Side-chain changes in a minibinder against a Fido domain protein

The target is a Fido domain-containing protein from Gammaproteobacteria, possibly a single domain of it. Its binding site spans helices and loops, with hydrophobic side chains lying among charged and polar ones.

Target sequence: MAEIVDAVNYLSVDDLIAINQRLIEEQTPDEPVGVLNPTNLSSSQARPSMVKYYAQTDDMFVLAAALIESLIQNHPFANANKRTAMMAGAIFLLLNGYELTAPGEEVVEIAVGIARKEYSVGELEAWLCQWSRAYDARQLCNVEDMTTVMGRFSIKLNP

The starting minibinder, 63 residues long: MSIKLFKIKIFINFFLFFVFGKGKLTPEQEAKVKEILEKVRNADDSDIDELEKLQKELEELRQ

This is the structural model for those sequences.
Amino acid sequence: MAEIVDAVNYLSVDDLIAINQRLIEEQTPDEPVGVLNPTNLSSSQARPSMVKYYAQTDDMFVLAAALIESLIQNHPFANANKRTAMMAGAIFLLLNGYELTAPGEEVVEIAVGIARKEYSVGELEAWLCQWSRAYDARQLCNVEDMTTVMGRFSIKLNP
Amino acid sequence: MSIKLFKIKIFINFFLFFVFGKGKLTPEQEAKVKEILEKVRNADDSDIDELEKLQKELEELRQ
Repeated sequence: MAEIVDAVNYLSVDDLIAINQRLIEEQTPDEPVGVLNPTNLSSSQARPSMVKYYAQTDDMFVLAAALIESLIQNHPFANANKRTAMMAGAIFLLLNGYELTAPGEEVVEIAVGIARKEYSVGELEAWLCQWSRAYDARQLCNVEDMTTVMGRFSIKLNP
Repeated sequence: MSIKLFKIKIFINFFLFFVFGKGKLTPEQEAKVKEILEKVRNADDSDIDELEKLQKELEELRQ
């Protein structure tokens, strides 16, 4: 196996901003797009690599959970923080060999529960593991495949 | 393919999903989308600069 220094594929701050903007424009276009707290955004972006280093882990569900929980709790965007977190987690998993297959109702429940501190990050890790499958997304080059993956997030997360 | 190209392909598909997953396109728009997706499918690492420009254009496109 190759050296693990670059084994994990991370989303950049610009990637997170692009996800947030697209979700708002498509689902709730009346909500303002914007970064509310750039420091919180940078901190959340860095959480997976910090957890990998600190915990000495390559467990993708641990890393994805750290990203999701941080984005929800730190509220770095003006709007759509829960939706951005869950989509970012799903894309992070795709980049790292997994497809999140949870139905929309489960996605809403876990995201709201994390925001309300009703679920721990460890419970989020287990939830991600439960709902994810090994998946090689390198062939994700057509609308049908992406429609299947991304359609799970068409349900609005805000009340 | 490199991880950079892989990420670009994922994001282009993500941006197009909302435009085309709802069945709102004219035949002309559908043909354009199909052309874009074929270009993305067939791209290799030498196409990264072209695809980055395309990704940026799609990020700025509003419905």

Every structure and binding effect described here is computed rather than measured. Each trial mutates the running best, which is initially the starting design, and is compared with it. Residues belong to the binder unless marked as the target's.

Trial 1. F20, in the first helix, has no lasting contact with the target, while L37, in the second, rests against target N142 and V143. Does F20I with L37Q improve predicted binding? Prediction: No, it makes binding worse. The variant cannot be placed reliably on the target, so contacts offer no explanation, and neither mutation can be blamed alone.

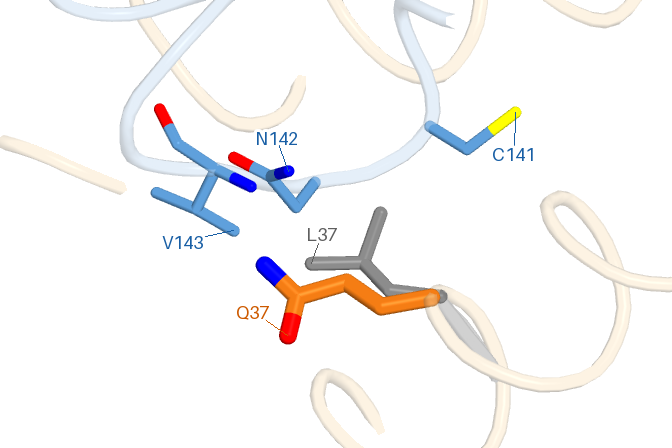
L37Q overlaid on the earlier pose near target C141, N142 and V143, with the old side chain gray, the new one orange and target residues blue. Here and below, any dashes link polar atoms that lie close in one sampled model; only those that persist from model to model count as bonds in the text.

Trial 2. In the first helix, K9 has no steady partner, whereas F14 lies against target I19, R22 and M87. Judge the K9L and F14M variant: does modelled binding drop? Prediction: Yes, it drops. No dependable bound arrangement emerges. Flexible methionine may fill this patch less well than a flat, rigid ring, though K9L could also contribute.

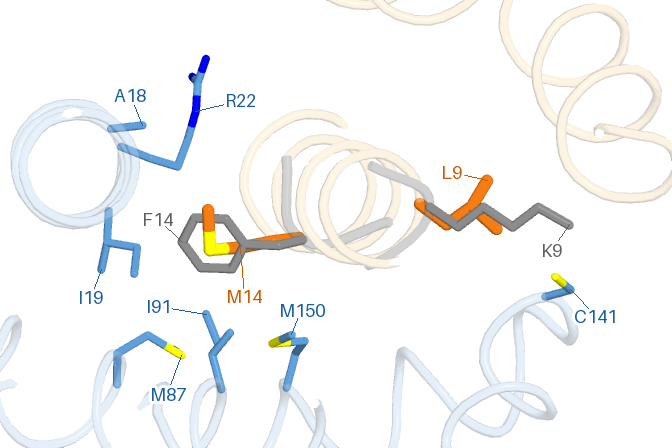
F14M and K9L, shown with target residues including I19, R22, M87 and C141.

Trial 3. F11, in the first helix, nestles among target L11, D15, I19 and I91, and R41, in the second, meets target C141. Is the F11N and R41M variant expected to be a stronger binder than the running best? Prediction: No, far weaker. Its position on the target is uncertain. A small, polar asparagine probably covers those mostly hydrophobic neighbors poorly, but that effect cannot be separated from the loss of the arginine.

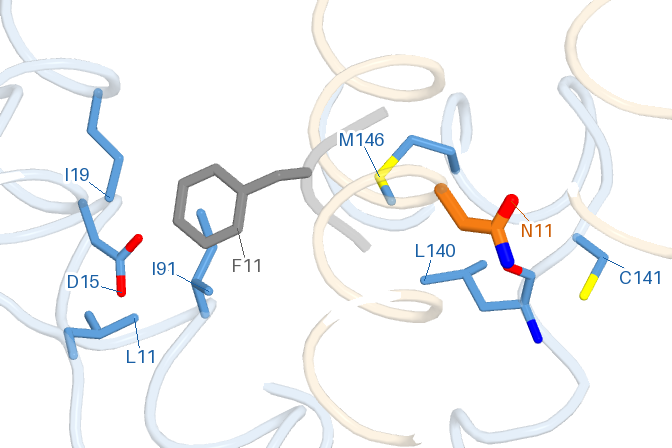
F11N superimposed on the earlier pose, among target L11, D15, I19 and I91.

Trial 4. F6, early in the first helix, touches target L95, A137 and R138, while K9 makes no regular contact. In which direction do F6I and K9R shift computed affinity? Prediction: Neither direction; affinity is likely about unchanged. I6 retains only target R138, and R9 hydrogen bonds to the backbone of target L140 as N13 gives up its own bond there. I10 also gains contact with target I91 and L94. Gains and losses may cancel, and the starting design remains the running best.

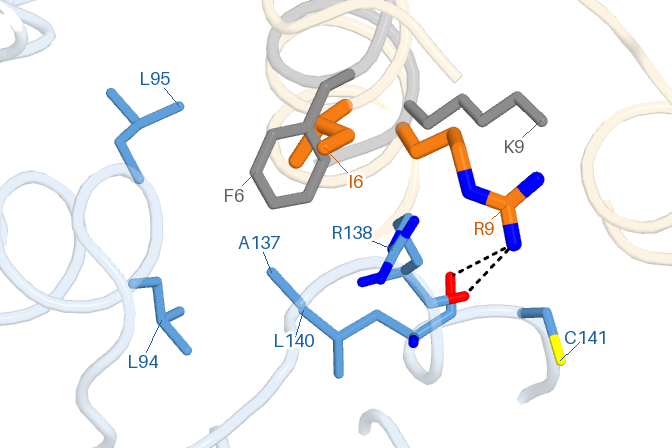
F6I and K9R beside target L95, A137, R138 and L140.

Trial 5. F17, in the first helix, spreads across target M146, T147, M150 and G151; E59, in the third, has no consistent partner. Are F17L and E59R together harmful or helpful to the modelled complex? Prediction: Harmful. The new contacts cannot be assigned with confidence. Leucine may be too small to cover the surface that the ring spans, although the charge reversal at position 59 is another possible cause.

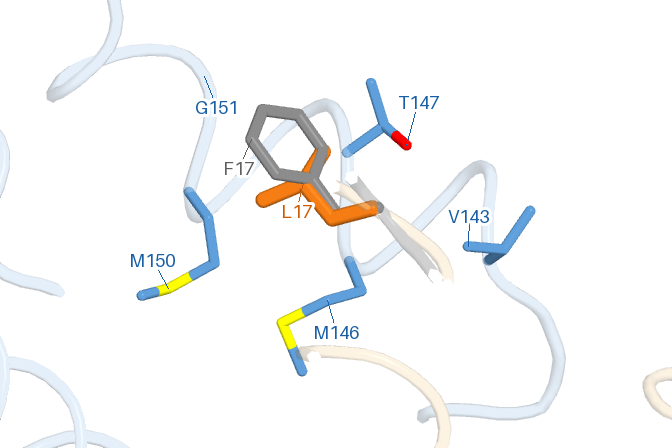
F17L with target M146, T147, M150 and G151.

Trial 6. Along the first helix, L5 has no stable contact, while N13 hydrogen bonds to the backbone of target L140 and leans on target M146. Would you expect L5Q with N13K to leave the target bound more firmly than the running best does? Prediction: No, less firmly. The variant finds no convincing placement. A long, charged lysine might fit badly where a compact amide sits close to the target, but it is not tested alone.

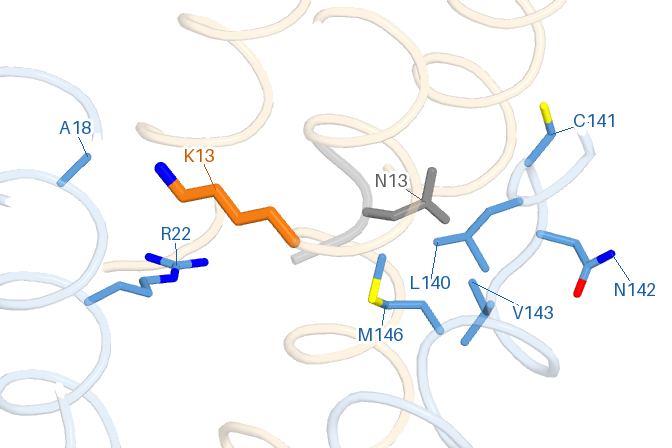
N13K laid over the earlier pose, near target L140, C141 and M146.

Trial 7. M1, in the opening loop, touches target R138, and F15, in the first helix, lies along target R22. Does M1D with F15V improve predicted binding? Prediction: No, it makes binding far worse. There is no trustworthy pose to inspect. Valine is short and branches near the backbone, so it may both fall short of the arginine and unsettle the helix. The aspartate's share is unknown.

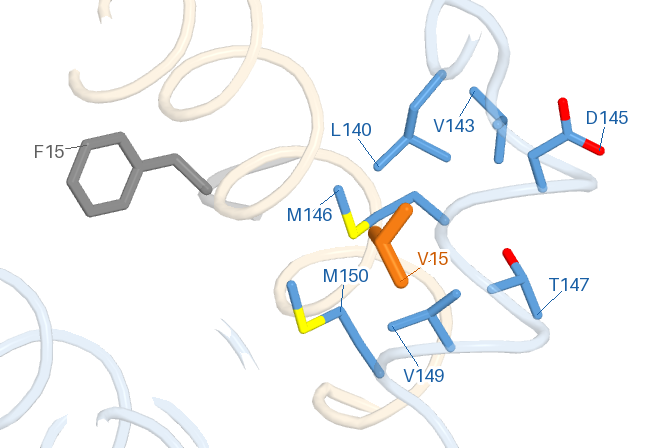
F15V placed on the earlier pose, with target V143, M146, T147 and M150.

Trial 8. K9 has no fixed partner on the target, and R41 rests against target C141. Judge the K9Y and R41N variant: does computed binding drop? Prediction: Yes, it drops sharply. How this variant would sit is unresolved. Both mutations remove a positive charge, and asparagine lacks arginine's reach, but these are only candidate explanations.

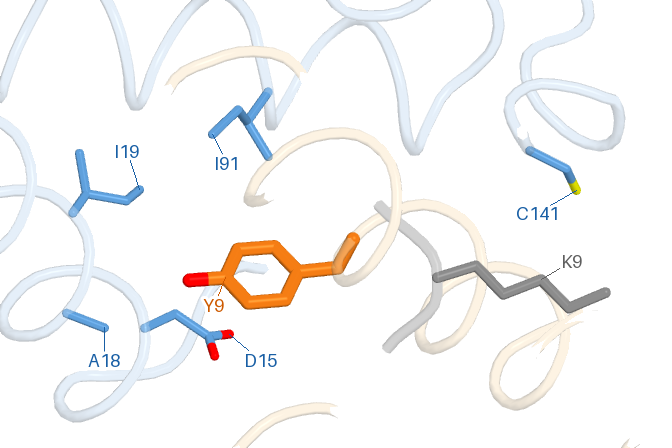
K9Y overlaid on the earlier pose, with target D15, A18, I19, I91 and C141.

Trial 9. F11 and F14 lie about a helical turn apart and share target I19, with F11 also reaching target I91 and F14 target M87. Is the F11T and F14Q variant predicted to be a stronger binder than the running best? Prediction: No, much weaker. No well-defined complex results. Replacing both rings with polar side chains plausibly strips the helix of the surface that buries this hydrophobic patch.

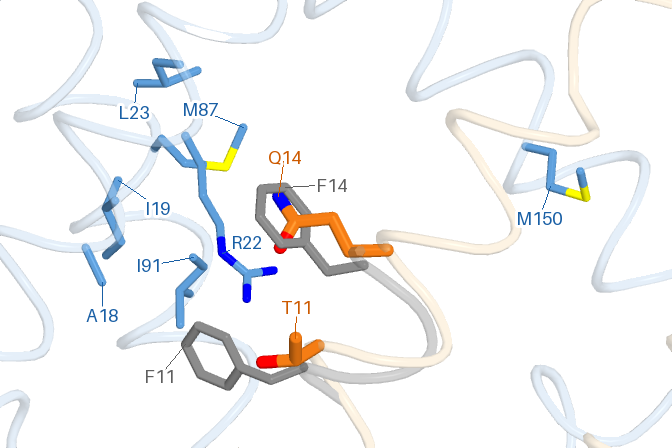
F11T and F14Q with target I19, R22, M87 and I91.

Trial 10. F6 contacts target L95, A137 and R138, while F20, toward the other end of the same helix, has no steady partner. Which way do F6L and F20I shift predicted affinity? Prediction: Upward; affinity likely rises. L6 keeps target L95 and A137, and I20 now meets target V143, although N13 loses its hydrogen bond to target L140. Aliphatic side chains may fit these hydrophobic spots more comfortably. Since F20I also appears in the unfavorable trial 1, the accompanying mutation seems to matter. Both mutations are carried forward.

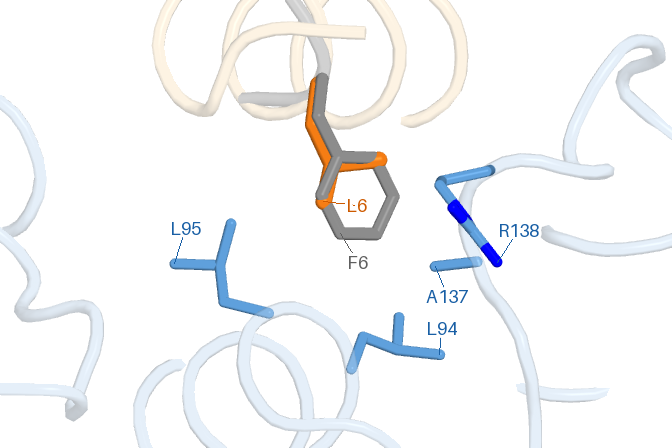
F6L beside target L94, L95, A137 and R138.

Trial 11. G21, in the first helix, makes no lasting contact, and L37 only grazes target C141, N142 and V143. Are G21E and L37Q harmful or helpful to the modelled complex? Prediction: Helpful. Q37 settles against target V143, while E21 still has no regular partner. Replacing glycine may steady the helix, and glutamine may suit a partly exposed edge. Both mutations join the running best, which now contains the very pair that fares worse in trial 1. A mutation's effect can evidently depend on the rest of the sequence.

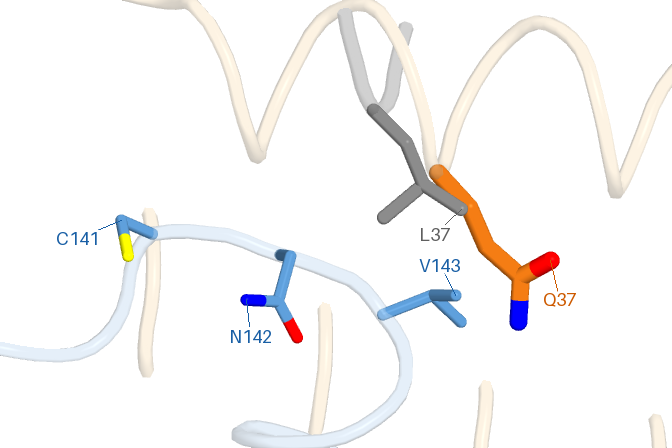
L37Q next to target C141, N142 and V143.

Trial 12. F18, in the first helix, presses against target R22, L23, E26 and Q27, and R41 still meets target C141. Do you expect F18Y with R41L to leave the target bound more firmly than the running best does? Prediction: No, less firmly. Y18 keeps target R22 and E26 but loses target L23 and Q27. L41 maintains the cysteine contact, and K22 gains a salt bridge to target E26. The added hydroxyl may nudge the ring out of place, or the missing charge at position 41 may matter.

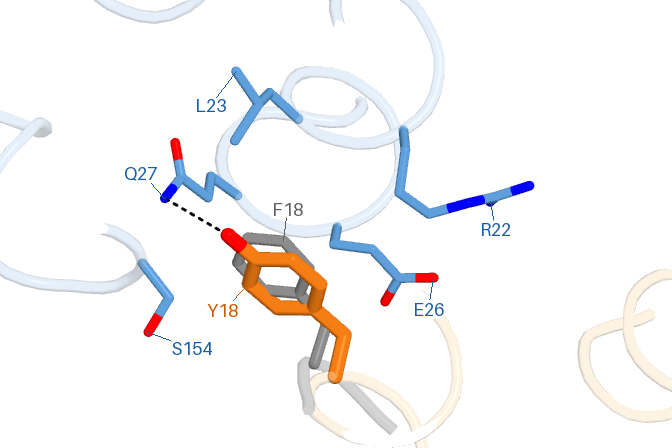
F18Y with target R22, L23, E26 and Q27.

Trial 13. In the running best, L6 touches target L95, A137 and R138. R62, in the third helix, forms salt bridges with target E25 and E26, close to the like charge of target R22. Does L6Y with R62V improve computed binding? Prediction: No, it makes binding much worse. Y6 keeps its neighbors and adds a hydrogen bond to the backbone of target L94, but V62 merely brushes target E26. K7, F14 and Q37 also lose their packing against target D15, L23 and V143, respectively. The lost salt bridges, or crowding by tyrosine, may outweigh the new bond.

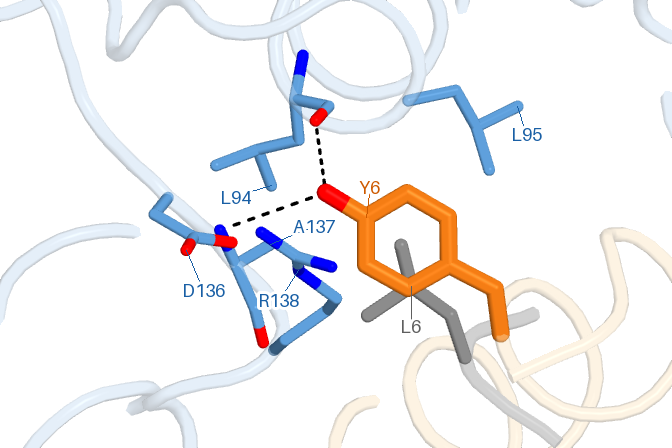
L6Y among target L94, L95, A137 and R138.

Trial 14. F14 now sits among target I19, R22, L23, M87 and M150, while E21 has no persistent contact. Judge the F14M and E21Y variant: does predicted binding drop? Prediction: Yes, it drops steeply. The binder shifts on the target, leaving M14 just skimming target M146 and Y21 against target A18. E59 loses a salt bridge to target R22. Together with trial 2, this suggests that the F14 ring anchors the pose, though neither trial isolates it.

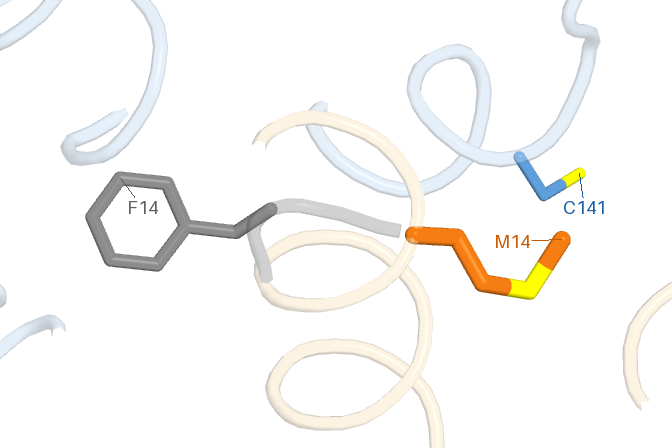
F14M with target C141, the earlier binder superimposed on the new pose.

Trial 15. F15 lies against target R22, and L58, in the third helix, has no steady contact with the target. Is the F15M and L58F variant expected to be a stronger binder than the running best? Prediction: Yes, stronger. M15 stays against target R22, and F58 gains no regular partner. Elsewhere, L16 reaches target V143 and K22 forms a salt bridge with target E26. Methionine may adapt better to the arginine's long side chain, or F58 may adjust the binder's own packing. Both mutations are kept.

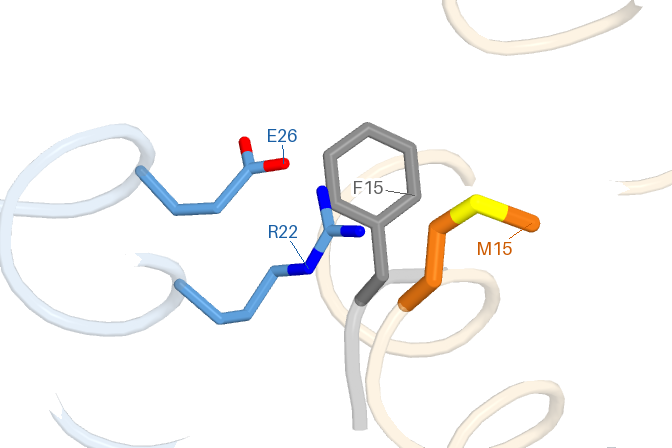
F15M beside target R22 and E26.

Trial 16. M15 rests along target R22, and R41 against target C141. In which direction do M15K and R41K move modelled affinity? Prediction: Downward; affinity likely drops a long way. K15 forms a salt bridge with target D15 in place of the arginine contact, and K41 has no stable partner. N13 gains target V143, but L16 loses it, and F17 loses target S154. Repulsion from target R22 may redirect K15 and disturb the fit. A new salt bridge is therefore no guarantee of a better prediction.

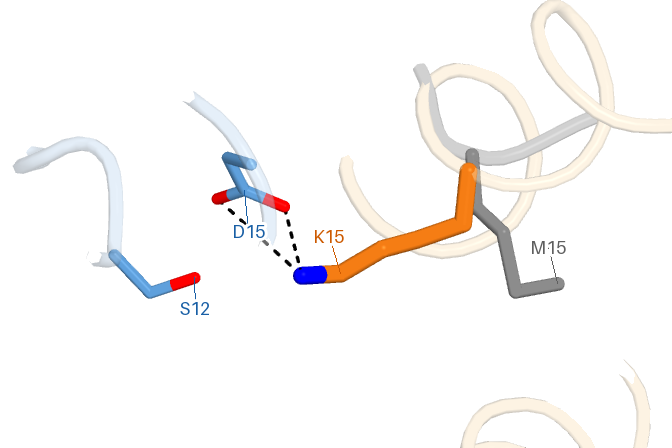
M15K near target S12 and D15, with the earlier binder laid over the new pose.

Trial 17. L16, in the first helix, touches target V143, while R41 contacts nearby target C141. Are L16R and R41L harmful or helpful to the predicted complex? Prediction: Very harmful. The variant's placement is too uncertain to describe its contacts. Arginine may be a poor neighbor for a hydrophobic valine, but R41L also appears in the unfavorable trial 12, so either mutation could be responsible.

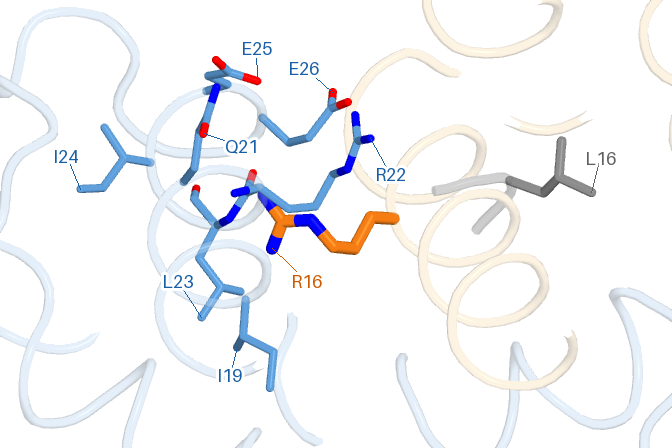
L16R set onto the earlier pose, with target I19, R22, L23 and E26.

The overall best is the design from trial 15, which carries F6L, F15M, F20I, G21E, L37Q and L58F. It is predicted to bind far better than the starting design, and its interface is modelled with confidence.

Its sequence: MSIKLLKIKIFINFMLFFVIEKGKLTPEQEAKVKEIQEKVRNADDSDIDELEKLQKEFEELRQ

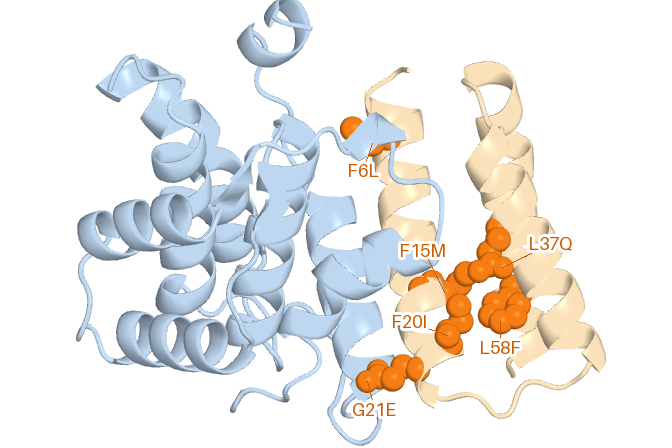
The whole final complex, with the target pale blue, the binder pale orange and side chains that differ from the start as orange spheres.

What, then, does this target want from a binder? The predictions favor a first helix with a broad hydrophobic face. F11 and F14 cover the patch around target I19, F17 spans target T147, M150 and G151, and F18 lies by target R22 and E26. Around these rings they favor nonaromatic hydrophobic side chains: L6 and I10 by target L95, M15 along target R22, and L16 and I20 at target V143, joined there by the polar Q37. Charged residues complete the best model, with K7 pairing with target D15, K22 and R62 with target E26, and E59 with target R22. Arginine appears worth keeping at position 41, beside target C141, since every variant that replaces it fares worse.

The predictions disfavor smaller or more polar replacements for the central phenylalanines, positive charge at positions 13, 15 and 16, and valine at positions 15 and 62. Because the mutations come in pairs, each of these preferences remains an inference from their combined effects.